# A nanobody against a tellurite resistance protein: mutations in the three binding loops

The patch of the target that the binder covers combines a greasy floor with a polar, charged rim. The target is a tellurite resistance protein from Alphaproteobacteria, possibly a single domain of it. The binder is a nanobody of 121 residues. Every statement here about structure or binding comes from computed predictions, and nothing was measured.

Target sequence: MSYVRWSRNVNSHKTPSNQRPEGLPDGVEPYRQSPVFTQDSVPDAFLQEHNTKDGVWAVIHVDSGKLFFEVPSTGTEKTLEAGDITVAEPVVPHRVEPIGAVSFWVEFWR

Starting binder sequence: EVQLVESGGGTVQPGGSLRLSCEVSGTIFGLYAMGWDRQAPGKQRELVATITSSGSTNYADSVKGRFAISRDKDKNTVYLEMNNLKPEDTAVYYCDVRVFDINELLEHHSWGQGTQVTVSS

Computed backbone of the complex, before any changes:
């Protein structure tokens, strides 16, 4: 349900219904999606270390441009490009950073 | 939850100027867009101006070139500079914020009580 009047041009994004991202345990399913964020609208909180609650995986989808993804505790660093995804594990702190113009969104699984 | 305190409204003559302020407090984690709406008597609420977390702005056609939205990240305050005011700008102006709550994984839309702007000769 969206009550957002500012999002008159909200794009609906569908996860390919028959494709499961790698790195998710058996038995979890998608249940929520974030808004689409850009380099202009990404919340400051996402640029700093943050994490999901226990039992919640975040699947980051990059629609266009490039997005840096980092998990400091493991030393993981990735540059995601259009069409790329990555999975942030529950509780594990991570952050993202736009590399120029970017469009991305997050699908949450539990 | 965010809390919003609006100020700066008042009565001015046509051609006058006002500056609206909205102080945003509380948990601002996930704040990704801010702006101003307005509602004139007997009319639907309409979007006036928005500003994103990075500072990108957008305006309703009726106010372009006359109004300017800005923010002060250090004070978590959003401003609307209103110039060359017209009687048609008479309305209650509402500060409006959007938060993606990373704990609840939900978008929240919060707004204040509004501040009256009256443009009359």
């Amino acid at each position: 349900m969206s009550y957002v009047r500012w999002s008159r041009n909200v794009n609906s994004h569908k996860t390919p219904s028959n494709q499961r991202p790698e790195g998710l345990p058996d038995g979890v399913e998608p249940y929520r999606q974030s808004p689409v964020f850009t380099q202009d609208s990404v919340p400051d909180a996402f640029l700093q270390e943050h994490n999901t609650k226990d039992g919640v995986w975040a699947v980051i989808h990059v629609d266009s441009g490039k997005l840096f993804f980092e998990v400091p505790s493991t030393g993981t660093e990735k540059t995601l490009e259009a069409g790329d995804i990555t999975v942030a594990e529950p509780v594990v702190p991570h952050r993202v950073e736009p590399i120029g113009a970017v469009s991305f969104w997050v699908e949450f699984w539990r | 939850e965010v809390q919003l305190v609006e100020s700066g409204g008042g009565t001015v003559q046509p051609g006058g100027s006002l500056r609206l302020s909205c102080e945003v407090s509380g948990t601002i984690f996930g704040l990704y867009a801010m702006g101003w709406d307005r509602q004139a008597p007997g009319k639907q609420r309409e979007l006036v101006a928005t500003i994103t977390s990075s500072g990108s702005t957008n305006y309703a056609d009726s106010v372009k070139g006359r109004f300017a939205i800005s923010r002060d990240k250090d004070k978590n305050t959003v401003y609307l500079e209103m110039n060359n005011l017209k009687p048609e700008d008479t309305a209650v102006y509402y500060c409006d914020v959007r938060v993606f709550d990373i704990n609840e994984l939900l978008e929240h839309h919060s707004w204040g009580q509004g501040t009256q702007v009256t443009v009359s000769s």

Numbering runs sequentially along each chain, so the nanobody positions do not follow an antibody scheme. On the target, the floor is formed by Y31, P35, F37, F46, V106 and F108. The rim includes an acidic stretch around D40 and D44 and a loop, H50 to K53, that ends in a lysine. The starting binder had no placement on this surface that the prediction could trust, so its contacts cannot be described. Each variant below carried its mutations on the running best, which at first was this starting binder.

## G35S + S56K + R98S

These mutations touched all three loops: G35 in CDR1, S56 in CDR2 and R98 in CDR3. None had a contact that could be assigned. Introducing G35S + S56K + R98S into the binder was predicted to lower its affinity for the target. The variant had no reliable placement either, so the contacts offer no explanation, and the three effects cannot be separated. The starting binder remained the running best.

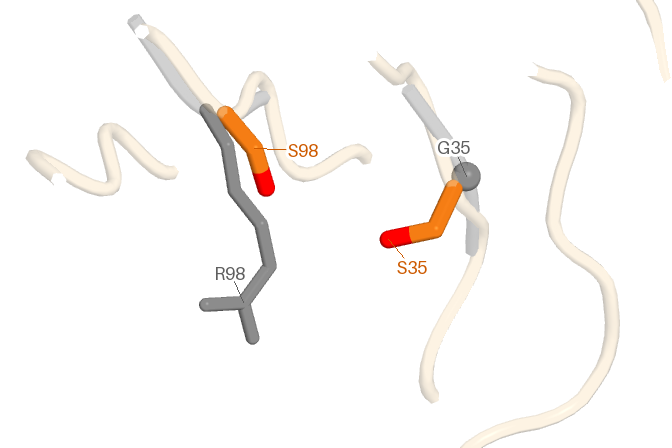
Close-up of R98S and G35S, with the old binder laid onto the new pose (old side chains gray, new ones orange, target residues blue); no target residue is close enough to be drawn. These views use one predicted model apiece and draw its polar contacts as dashes; the text counts only contacts that most of the models share.

## Y32L

Y32 lies in CDR1, and its partners on the target were still unknown. The mutation exchanged its aromatic ring for a branched aliphatic chain. The Y32L variant showed poorer predicted binding. No dependable pose emerged; losing the ring is a possible reason, but no contact confirms it. Y32 was kept.

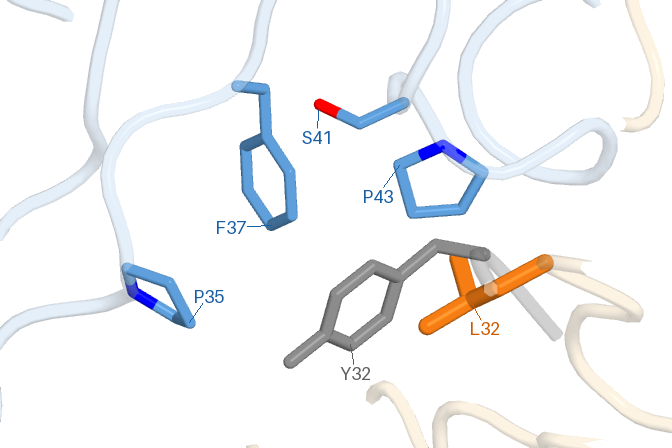
Close-up of Y32L, with the target's P35, F37, S41 and P43.

## S54D

S54 sits in CDR2, again without an assignable contact. Here a small neutral side chain became a negatively charged one. The outcome of S54D was a predicted loss of binding to the target. An extra acid may sit poorly against a surface with aspartates of its own, though without a trusted pose this is only a guess. S54 stayed.

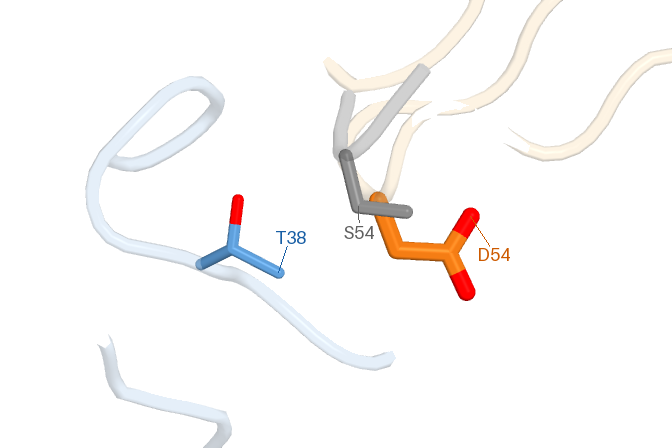
Close-up of S54D, with the old binder laid onto the new pose and the target's T38 drawn.

## G30S + L31I + D96S

G30 and L31 are neighbors in CDR1, and D96 opens CDR3. None had a known contact. Introducing G30S + L31I + D96S into the binder was predicted to keep its affinity for the target about the same. The placement remained uncertain, so the contacts cannot say whether the mutations were harmless or offset one another. They were not carried forward.

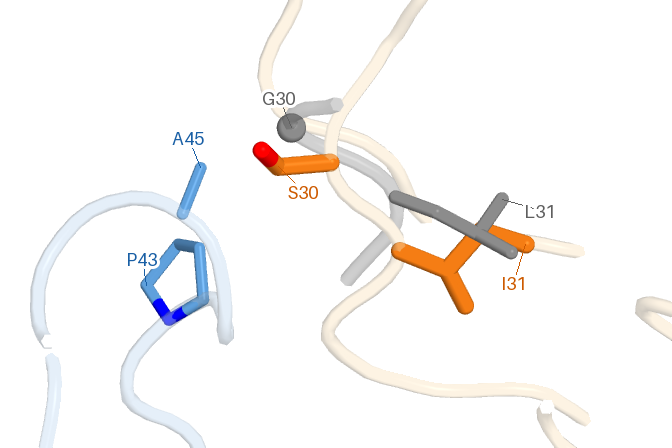
Close-up of G30S and L31I, with the target's P43 and A45.

## F29S

F29 is in CDR1, and its surroundings were unresolved. The mutation replaced a large aromatic side chain with a small polar one. The F29S variant showed better predicted binding. A pose now appeared in which S29 lay loosely against the target's P43, D44 and A45. With so slight a contact, the gain may owe more to removing bulk than to anything serine adds. F29S was carried forward.

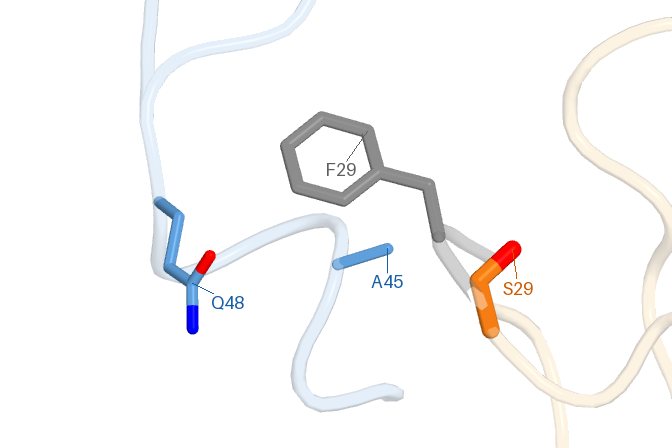
Close-up of F29S, with the target's A45 and Q48.

## S53P + N103R

With a pose in hand, the old contacts could be read. S53, in CDR2, shared a backbone-to-backbone hydrogen bond with the target's D40, and its side chain hydrogen-bonded to the backbone of D40, S41 and V42. N103, in CDR3, only grazed K53. The outcome of S53P + N103R was a large predicted gain in binding to the target. Yet P53 merely packed against S41, R103 still only grazed K53, and the side chain of S54 lost a hydrogen bond to the backbone of D40. The contacts therefore do not explain the gain, nor show which mutation produced it. Both were carried forward.

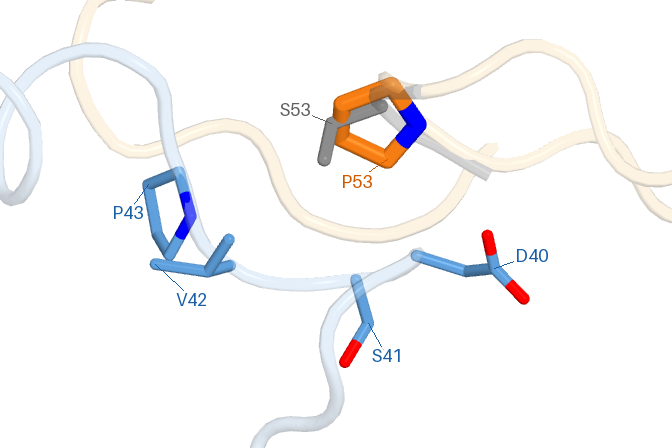
Close-up of S53P, with the target's D40, S41, V42 and P43.

## S54N

S54 now paired with D40 through a backbone-to-backbone hydrogen bond, and its side chain both hydrogen-bonded to and packed against that same aspartate. Introducing S54N into the binder was predicted to leave its affinity for the target about the same. N54 reproduced all of these contacts, plausibly because asparagine is also polar and uncharged. The running best kept S54.

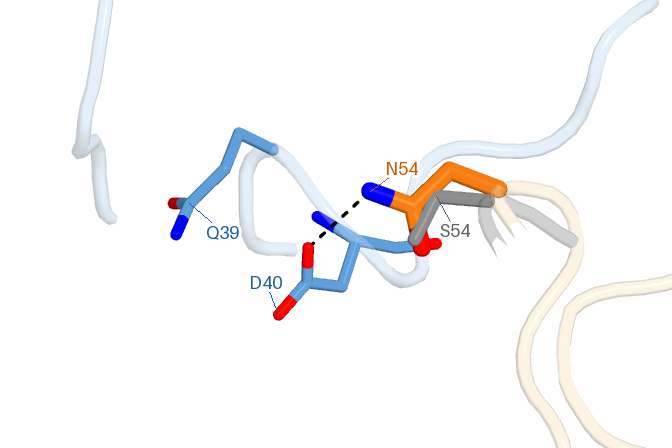
Close-up of S54N, with the target's Q39 and D40.

## S110T

S110, near the end of CDR3, had only a glancing contact with the target's V4. Threonine is slightly larger. The S110T variant showed much poorer predicted binding, and the trusted pose disappeared. So light a contact cannot account for so large a loss; the added bulk may have disturbed the loop itself. S110 was retained.

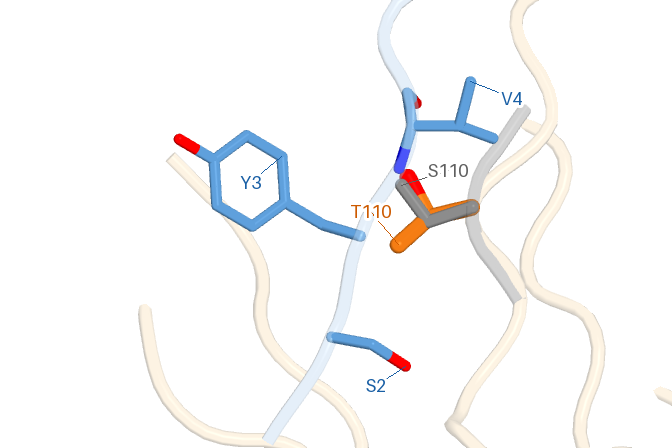
Close-up of S110T, with the variant laid onto the earlier design's pose and the target's S2, Y3 and V4 drawn.

## R98L

R98, in CDR3, had no lasting contact with the target. The mutation exchanged its positive charge for a greasy side chain. The outcome of R98L was a large predicted loss of binding to the target. The pose was lost as well. Since R98 was not touching the target, its charge may matter indirectly, perhaps within the nanobody, but the contacts do not settle this. R98 stayed.

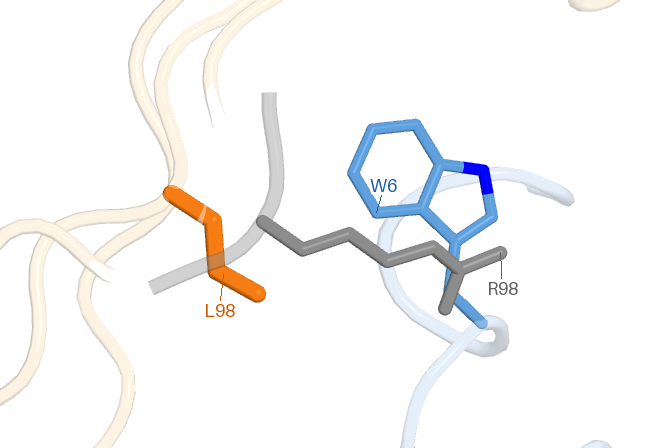
Close-up of R98L, with the target's W6.

## Y32F

Y32 could now be seen packing against the target's P35, F37 and P43. The mutation kept the ring and removed its hydroxyl. Introducing Y32F into the binder was predicted to raise its affinity for the target. F32 packed against the same three residues, while the pose shifted and R103 came to pack against K53. The likely reason is that a ring without a polar group suits these greasy neighbors better. Y32F was carried forward.

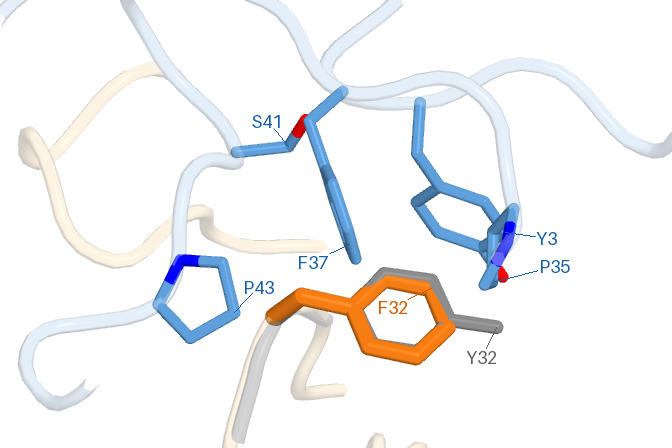
Close-up of Y32F, with the target's Y3, P35, F37, S41 and P43.

## D96M + I102F + L105P

All three positions are in CDR3. D96 had no steady contact, I102 packed against the target's A45 and F46, and L105 packed against F108. The D96M + I102F + L105P variant showed better predicted binding. The pose shifted, and F102 now packed against F46, H50, N51, T52, H94, V106 and F108. P105 packed against Y31 and F108, and its backbone hydrogen-bonded to R32. M96 still touched nothing steadily.

There were costs: S56 lost a hydrogen bond to D40, F100 its packing on F46, and E104 a backbone hydrogen bond to R32. The broader reach of the aromatic ring at 102 is a plausible source of the gain, but the mutations were not tested separately. All three were carried forward.

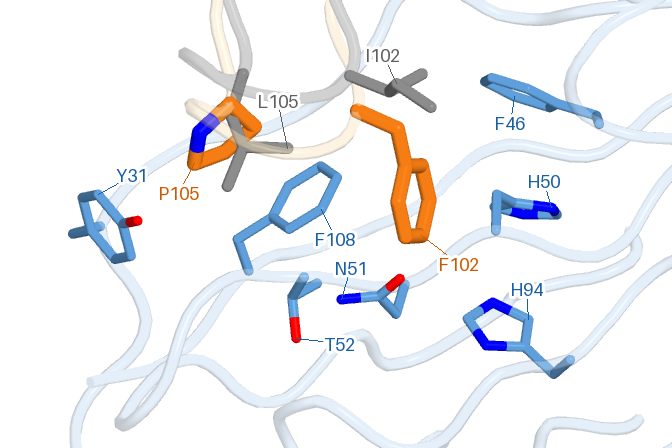
Close-up of I102F and L105P, with the target's Y31, F46, H50, N51, T52, H94 and F108.

## F32Y + S54G + F100V

F32 packed against P35, F37 and P43. S54 held D40 through its backbone and side chain, and F100, in CDR3, packed against S34, P35, F37 and F108. The outcome of F32Y + S54G + F100V was a large predicted loss of binding to the target. Y32 kept its three neighbors, G54 kept only the backbone hydrogen bond, and V100 reached only P35 and F37. The pose shifted too, costing T52 its packing on D40 and F102 its packing on N51 and T52. Smaller side chains at 54 and 100 probably left less to hold on with, though no single mutation can be blamed. The running best was unchanged.

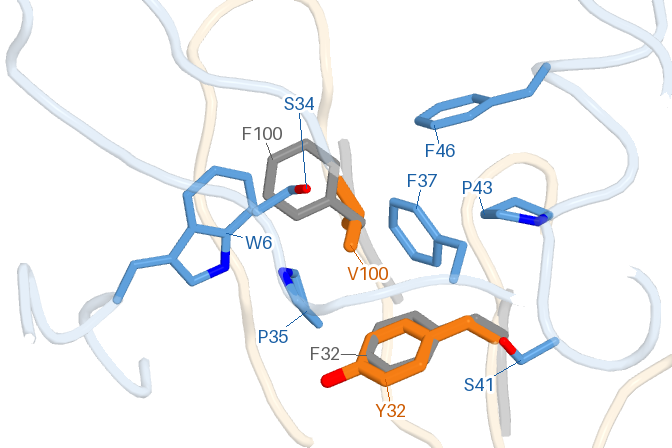
Close-up of F100V and F32Y, with the target's W6, S34, P35, F37, S41, P43 and F46.

## S29F + N58M + R103Y

S29 skimmed P43 and A45, N58 in CDR2 had no steady contact, and R103 lay lightly against N51, T52 and K53. Introducing S29F + N58M + R103Y into the binder was predicted to lower its affinity for the target sharply. No trustworthy pose remained, so the contacts cannot identify the cause. Bulk returning at position 29 is one candidate among three. None of the mutations was kept.

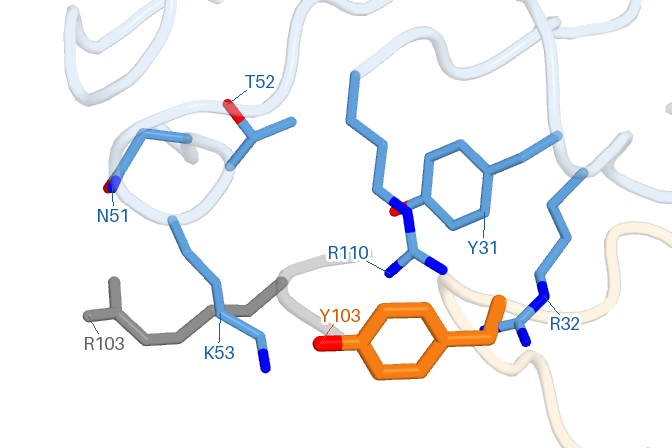
Close-up of R103Y, with the variant laid onto the earlier design's pose and the target's Y31, R32, N51, T52, K53 and R110 drawn.

## S54E + S56D + R103H

S54 held D40 as before, S56 packed against the same aspartate, and R103 lay lightly against N51, T52 and K53. The S54E + S56D + R103H variant showed poorer predicted binding. E54 kept the backbone hydrogen bond and the packing on D40 but lost the side-chain hydrogen bond and came close to D44. D56 sat close to D40.

H103 gained packing on T52 and K53 and a backbone-to-backbone hydrogen bond with K53, and the backbone of E104 also hydrogen-bonded to K53. Meanwhile, the framework residue K73 lost its salt bridge with D44. Repulsion between acids on both sides probably outweighed the gains, although the mutations came together. The running best stood.

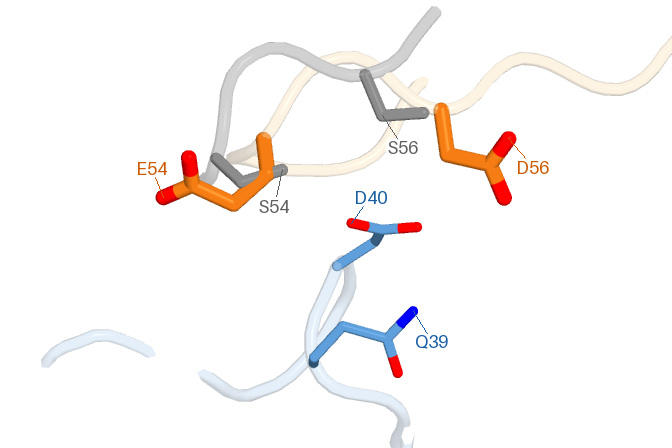
Close-up of S54E and S56D, with the target's Q39 and D40.

## F100L + E107W + H109Y

F100 packed against S34, P35, F37 and F108, E107 packed against P35, and H109 had no steady contact. All are in CDR3. The outcome of F100L + E107W + H109Y was a large predicted loss of binding to the target. The pose was no longer reliable. Losing the ring at 100 may have contributed, but the other two mutations could equally be involved. None was carried forward.

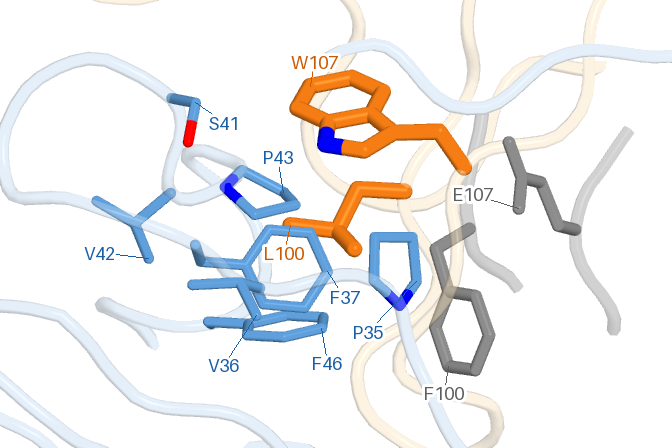
Close-up of F100L and E107W, with the variant laid onto the earlier design's pose and the target's P35, V36, F37, S41, V42, P43 and F46 drawn.

## V99T

V99, in CDR3, had no steady contact with the target. Introducing V99T into the binder was predicted to keep its affinity for the target about the same. T99 made no steady contact either, which fits the result. The salt bridge between K73 and D44 was lost without a clear penalty. The running best kept V99.

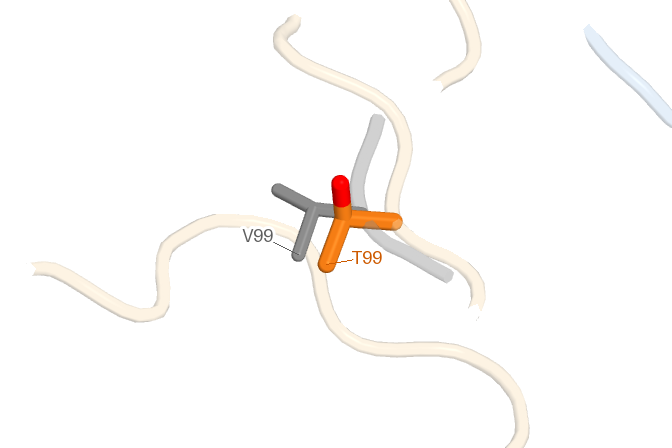
Close-up of V99T; no target residue is close enough to be drawn.

## N58K

N58, in CDR2, made no steady contact with the target. The N58K variant showed essentially unchanged predicted binding. K58 remained clear of the target, so its added charge probably had little to act on. N58 was retained.

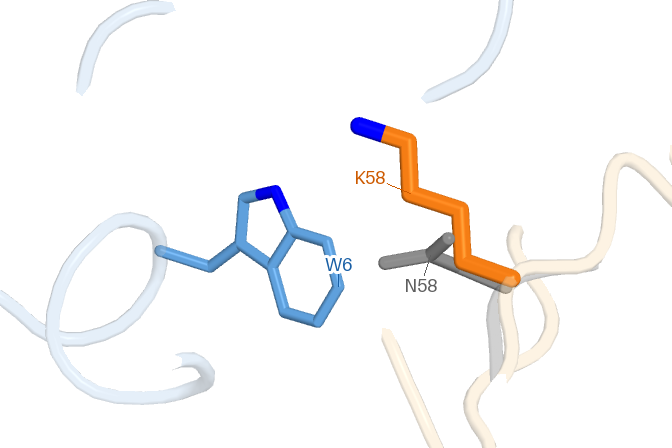
Close-up of N58K, with the target's W6.

## N58S

The same asparagine, still without a steady contact, was shortened to serine. The outcome of N58S was no real change in predicted binding to the target. S58 made no steady contact, so the smaller side chain gave up nothing visible at the interface. N58 stayed.

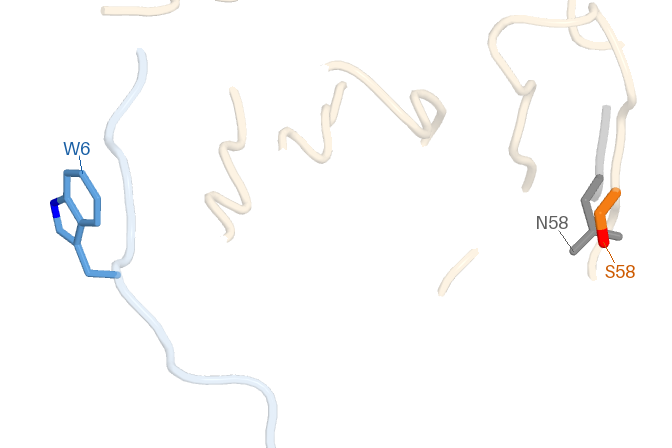
Close-up of N58S, with the target's W6.

## The overall best and what this target wants

The best design overall was the one carrying F29S, S53P, N103R, Y32F, D96M, I102F and L105P. Its predicted binding was far better than that of the starting binder, and its pose was confident.

Final binder sequence: EVQLVESGGGTVQPGGSLRLSCEVSGTISGLFAMGWDRQAPGKQRELVATITPSGSTNYADSVKGRFAISRDKDKNTVYLEMNNLKPEDTAVYYCMVRVFDFREPLEHHSWGQGTQVTVSS

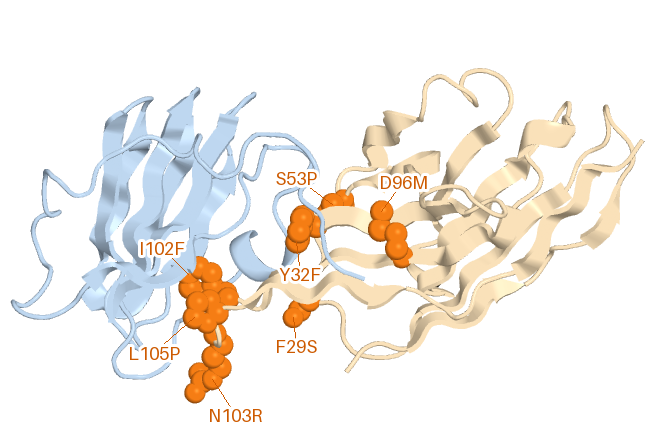
The whole final complex, with the target pale blue, the binder pale orange and the side chains that differ from the start shown as orange spheres.

The predictions favor aromatic side chains over the target's greasy floor. At 32, phenylalanine did better than tyrosine, and leucine did worse than tyrosine. At 100, phenylalanine covers S34, P35, F37 and F108; both smaller replacements came in variants that lost heavily, but always with other mutations. Phenylalanine at 102 makes the broadest contact, and proline at 105 packs against Y31 and F108, though their gain was shared with D96M.

Along the acidic rim, the predictions favor small, polar, uncharged side chains. S54 and T52 both hydrogen-bond to D40, and asparagine served as well as serine at 54. Acids are best avoided there: S54D lost alone, and S54E lost alongside S56D. Proline at 53 came with a large gain that it shares with N103R. Opposite charges also meet, K73 with D44 and E104 with K53, but losing the first did not always hurt.

Away from the contacts, position 58 tolerated lysine and serine, and 99 tolerated threonine. Distance from the target is no guarantee of freedom, however: the predictions favor leaving R98 and S110 alone, and keeping position 29 small.